Student: A loop tyrosine sits beside a hydrophobic helical stretch on our target, a bacterial cell division inhibitor. The target sequence is: MKIYRLHKKQNLPISKSQAWEFLSSPKNLKTITPDYMGFNILSGGDKPMFAGQIIQYIVTPVLGIKTKWVTEIAHVVDGEYFVDEQRFGPYALWHHKHFIKEIDGGVEMEDIIDYKLPMGFLGQLVHPILVKPKLEEIFNYRTNKLEELFGKY

The starting minibinder, 88 residues long, is: ERIVRFRLSKKRIVEFEVDEGNIDVEDIAKRLIKEVPDATKKYDEFHGFYAYIYTNEDGEDVIFTYFPLDGILAQFINDELVEKIRKR

Predicted starting complex, target first:
Amino acid sequence: MKIYRLHKKQNLPISKSQAWEFLSSPKNLKTITPDYMGFNILSGGDKPMFAGQIIQYIVTPVLGIKTKWVTEIAHVVDGEYFVDEQRFGPYALWHHKHFIKEIDGGVEMEDIIDYKLPMGFLGQLVHPILVKPKLEEIFNYRTNKLEELFGKY
Amino acid sequence: ERIVRFRLSKKRIVEFEVDEGNIDVEDIAKRLIKEVPDATKKYDEFHGFYAYIYTNEDGEDVIFTYFPLDGILAQFINDELVEKIRKR
């Protein structure tokens, strides 16, 4: 039974306040998610972020099949970091830390995702074939989109 | 122009003639799955794949994973990847 980690860092030439304002709005998640994911917020995304917040959304990644995802914002330190956790969805574990740190000339954004696939050992077999590459593709899109919106560092 | 082989057991191999520039993974998957009708079928709708699982007459655990949207078919025997084909 394996827990995987995706760990990404990205520098942007913007202020910590600008980065926080963008990251802390659930609606902006759609902007940085590939279109084929079919991302759509159902509820909970219309408020400023707070600890205990529940956000419900649909993703439609395969064959038009809608998958409901329920996220809790588990921890928030305003302007510094937040943690979201899957409460209901396609993973056995999904725990995502979002950090921002001021650096010379901009910010460093850091994403740490700890995740576990469903279906036990079968999930471990298919992880390198599709799941890991898909997650990397999603984060490459996110990286490129953030640079498009805010510039290269 | 090429033969792709999937070993179902030590005595049972299924072969497919393929064009390496245009592999019809869907057709191969459908025909291969018919050869193992008693396999346990599982589906992961979020990641978009089917798994077909059985233990062959030699006691080996065989798993086929078919990803229809990605055009990938992969075979594991005793948890080791032994064959993978991909639509190009």

Tutor: All the structures and outcomes we discuss come from computation rather than experiment.

Student: The first candidate carries binder mutations Phe46→Met and Phe49→Val. Is it an improvement or a regression?

Tutor: A predicted regression. Loop residue Phe46 nestles among target Val59, Pro61, Thr67, Trp69, Pro90 and Tyr91, while strand residue Phe49 meets target Leu122 and Val126. The candidate cannot be placed reliably. Losing aromatic bulk may explain that, but neither mutation is isolated.

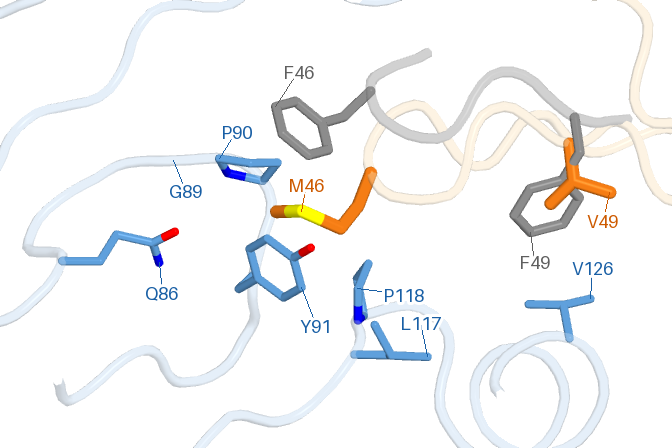
Phe46→Met and Phe49→Val are overlaid on the earlier pose, old side chains gray and new orange, near target Pro90, Tyr91 and Val126 in blue. Each close-up shows one of several predicted models, with close polar atoms joined by dashes; the text counts only contacts that most of the models share.

Student: Does Asp79→Gly do anything to binding at all?

Tutor: Not really; it is predicted to be neutral, so the baseline stays. Loop residue Asp79 rests against target Phe121, whereas glycine only grazes Phe121 and Leu125. The aspartate apparently contributes little.

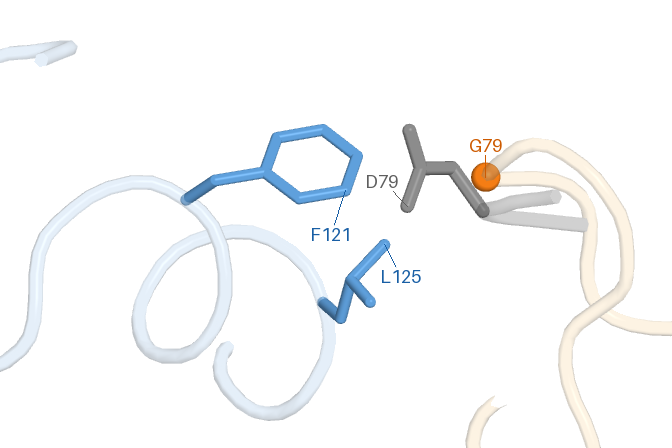
Asp79→Gly is shown beside target Phe121 and Leu125.

Student: Do Gly48→Ile and Ala74→Trp strengthen the binder's hold?

Tutor: No, predicted binding gets much weaker. These small strand residues only brush target Val62 and Ile129, respectively. No dependable arrangement emerges with the replacements, which may crowd the interface or disturb the binder's sheet.

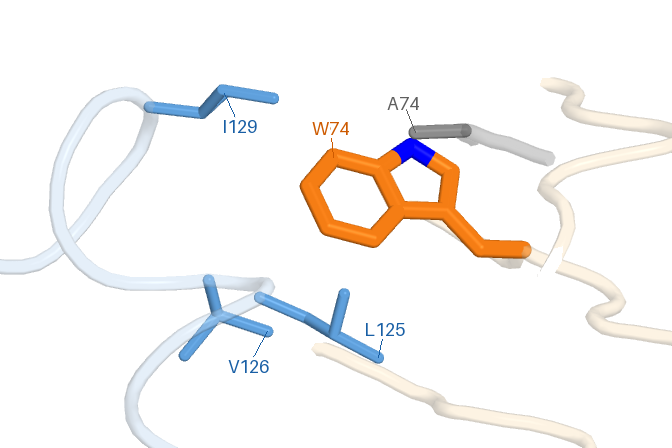
Ala74→Trp is shown with target Leu125, Val126 and Ile129.

Student: Does binding rise after Lys42→Thr with Phe46→Met?

Tutor: No, it is predicted to fall. Strand residue Lys42 lies against target Met119, and the shorter threonine might not reach it. The ring at binder position 46 also goes. With the new contacts uncertain, either loss could be responsible.

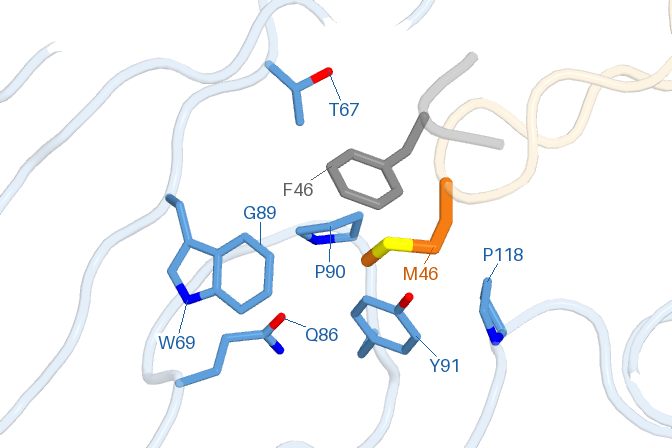
Phe46→Met is overlaid on the earlier pose near target Trp69, Pro90 and Tyr91.

Student: Is Phe67→Leu with Phe76→Asn an improvement or a regression?

Tutor: A regression, by prediction. From neighbouring strands, Phe67 covers target Val126, Ile129 and Leu130, and Phe76 covers target Leu125 and Ile129. The candidate's placement is unclear, but a smaller leucine and a polar asparagine probably cover this greasy helical face less well.

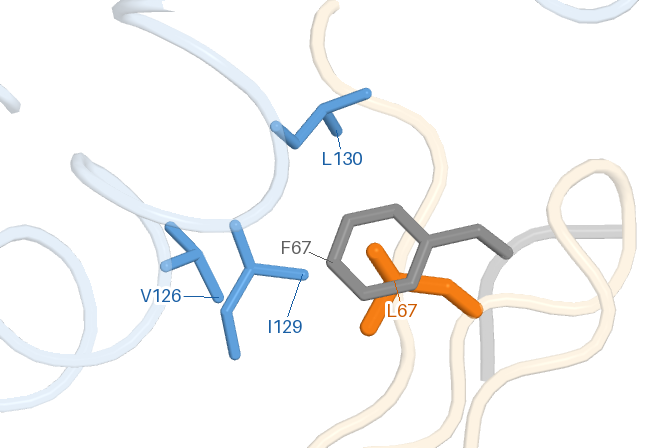
Phe67→Leu appears with target Val126, Ile129 and Leu130.

Student: Does Phe46→His alone do anything?

Tutor: Yes, it weakens predicted binding, leaving no trustworthy pose. Histidine keeps a flat ring but is smaller and more polar, which suggests that the patch around target Trp69, Pro90 and Tyr91 wants hydrophobic bulk as well as shape.

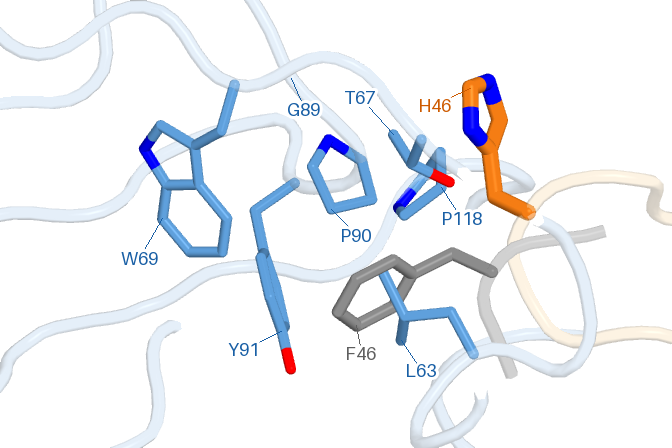
Phe46→His appears among target Thr67, Trp69, Pro90 and Tyr91.

Student: Do Lys42→Tyr and His47→Glu strengthen the hold?

Tutor: No, modelled binding gets weaker. Loop residue His47 hydrogen-bonds to target Tyr91 and packs against it and Val131. Glutamate would bring a charge into largely nonpolar surroundings, while tyrosine replaces the lysine beside target Met119. Without a reliable structure, both explanations stay open.

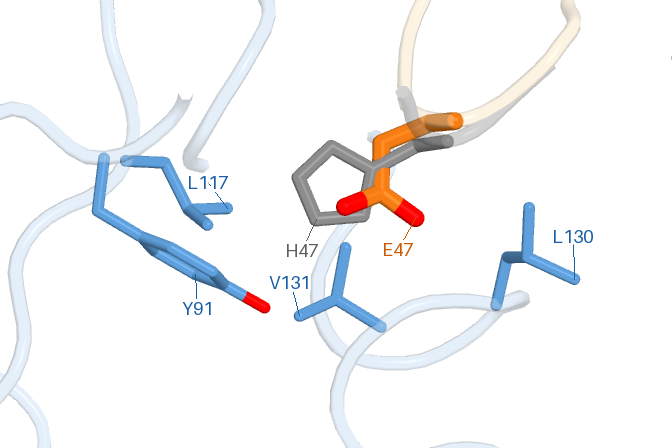
His47→Glu is drawn with target Tyr91, Leu117, Leu130 and Val131.

Student: Does binding rise after Phe76→Gly and Asp79→Ile?

Tutor: No, it falls in the prediction, and the geometry is unresolved. Glycine removes the ring covering target Leu125 and Ile129 and may loosen its strand. Whatever isoleucine offers near target Phe121 does not appear to compensate.

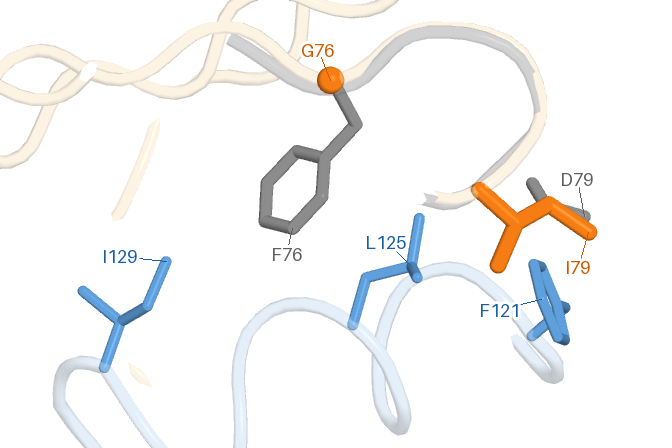
Phe76→Gly and Asp79→Ile are overlaid on the earlier pose near target Phe121, Leu125 and Ile129.

Student: Is Leu69→Glu with Asp79→Asn an improvement or a regression?

Tutor: A predicted improvement, and both mutations enter the baseline. Loop residue Leu69 touches target Val62 and Leu63, while glutamate keeps only Val62. Asn79 meets target Phe121 just as aspartate does. These contacts do not explain the gain.

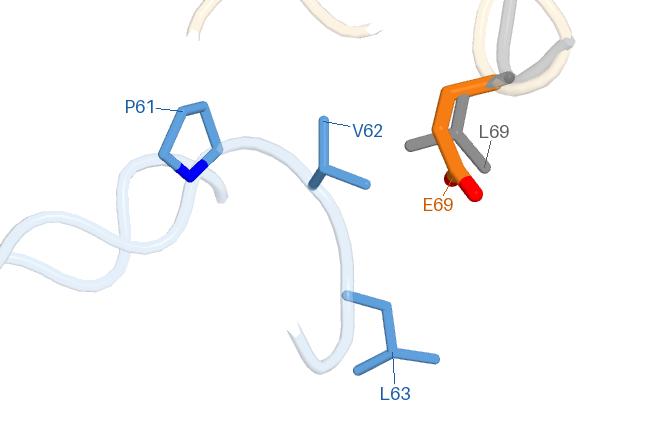
Leu69→Glu is drawn beside target Pro61, Val62 and Leu63.

Student: Do His47→Phe and Asp70→Glu do anything to binding?

Tutor: Yes, they greatly strengthen predicted binding, and both carry forward. Phe47 gives up the hydrogen bond to target Tyr91 but still packs against Tyr91 and Val131, and now reaches target Leu117, Pro118 and Met119. In its loop, Glu70 preserves aspartate's contact with target Leu130 and salt bridge to Lys134. Nearby, target Met119 loses binder Lys42 and gains binder Phe49. Broader hydrophobic packing plausibly drives the gain, though the two mutations' shares cannot be separated.

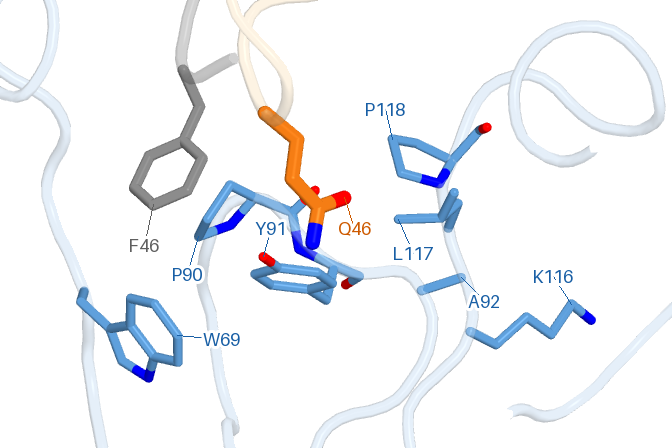

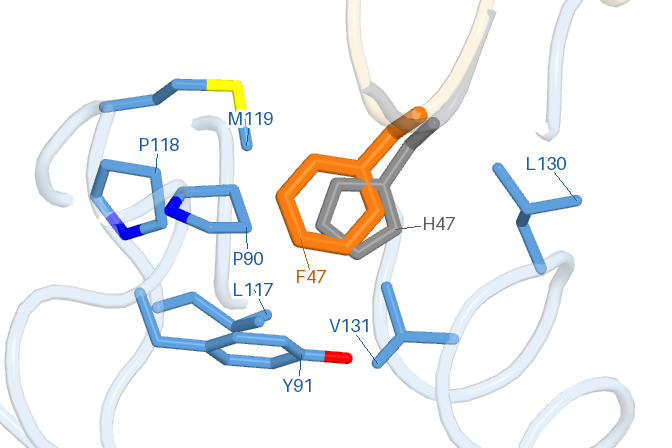

Student: Before moving on, the order needs correcting: Phe46→Gln comes just before that pair, on the baseline carrying only Leu69→Glu and Asp79→Asn. Does it strengthen the hold?

Tutor: No, predicted binding gets much weaker, and the mutation is dropped. The candidate cannot be positioned with confidence. Glutamine is polar and has no ring, so it probably suits the patch around target Pro90 and Tyr91 poorly.

Student: On the baseline with Phe47 and Glu70, does binding rise after Asp44→Phe?

Tutor: Yes, it is predicted to rise, and Phe44 joins the baseline. Aspartate on this strand touches target Met119; phenylalanine covers both Met119 and Leu122. Binder Phe49 also gains target Leu130, while binder Ala51 loses Leu122. A ring probably suits these nonpolar neighbours better than a charge.

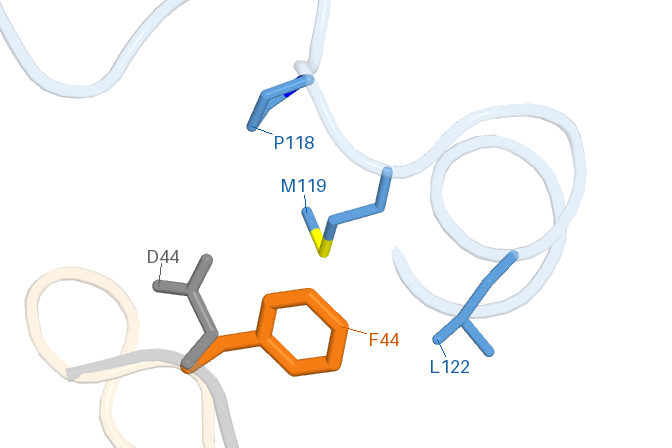
Asp44→Phe is shown with target Pro118, Met119 and Leu122.

Student: Is Ile63→Phe with Glu69→Ile an improvement or a regression?

Tutor: A predicted regression. Strand residue Ile63 scarcely reaches target Leu122 and Leu125, and phenylalanine packs against both. Isoleucine likewise settles against target Val62, which Glu69 now only skims. The added contacts leave the loss unexplained.

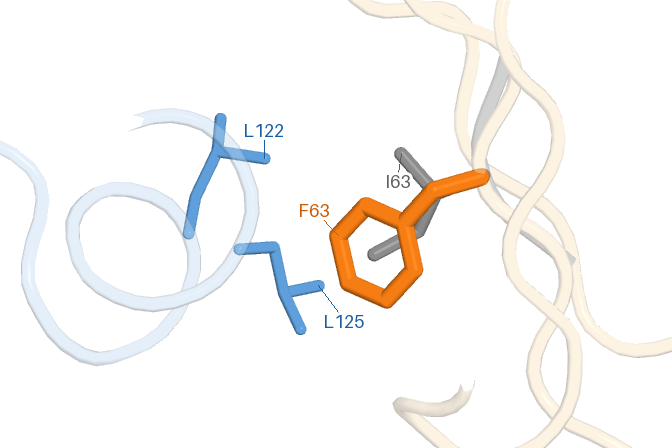
Ile63→Phe appears beside target Leu122 and Leu125.

Student: Do Phe76→Tyr and Asn79→Gly do anything?

Tutor: Yes, they sharply weaken predicted binding. Tyr76 keeps target Leu125 and Ile129 and adds a hydrogen bond to the Leu125 backbone, while glycine nearly loses target Phe121. Glycine's earlier neutrality casts suspicion on the hydroxyl, which may be costly to bury, but the baseline differs and neither mutation is isolated here.

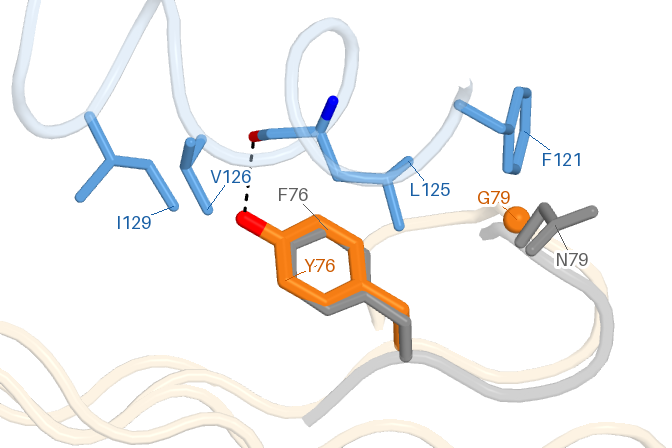
Phe76→Tyr and Asn79→Gly appear with target Phe121, Leu125 and Ile129.

Student: Do Phe46→Leu and Phe76→Tyr strengthen the hold?

Tutor: No, computed binding gets much weaker. Leu46 retains target Thr67 and Pro90 but loses Val59, Pro61 and Tyr91. Tyr76 bonds to the backbone of target Leu125 but loses Ile129, and binder Phe49 loses target Leu130. Thinner packing across both patches is the likely cause.

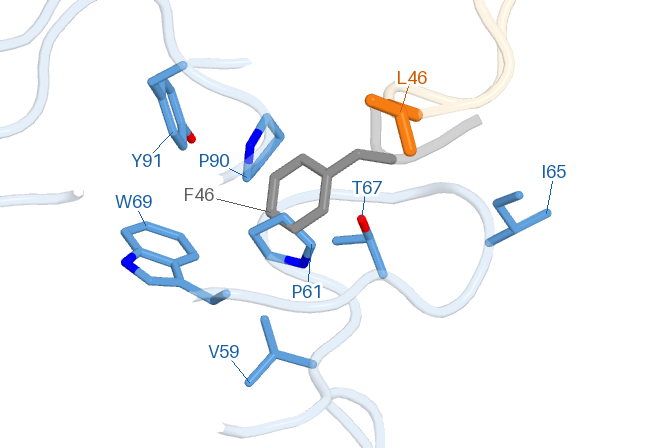
Phe46→Leu is drawn among target Val59, Pro61, Thr67, Pro90 and Tyr91.

Student: Which candidate is best overall?

Tutor: The one carrying Asp44→Phe, His47→Phe, Leu69→Glu, Asp70→Glu and Asp79→Asn. It has a confidently modelled interface and is predicted to bind far better than the start. Its sequence is: ERIVRFRLSKKRIVEFEVDEGNIDVEDIAKRLIKEVPDATKKYFEFFGFYAYIYTNEDGEDVIFTYFPEEGILAQFINNELVEKIRKR

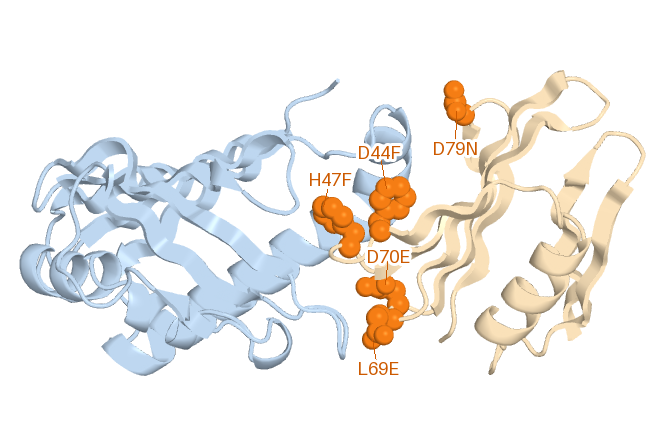
The final complex shows the target in pale blue and the binder in pale orange, with side chains that differ from the start as orange spheres.

Student: What does this target want from a binder?

Tutor: The predictions favor phenylalanines at binder positions 46 and 47 around target Tyr91, and at 44 over target Met119 and Leu122. They favor keeping binder Phe49, Phe67 and Phe76 along the hydrophobic helical face, and an acidic residue at 70 beside target Lys134. Binder Glu69 and Asn79 are favored as a pair, though position 79 seems tolerant.

They disfavor smaller or more polar residues at binder position 46. On the less certain evidence of paired mutations, they also disfavor shrinking the rings at 49, 67 and 76, a hydroxyl at 76, a negative charge at 47, and extra bulk at 48, 63 and 74.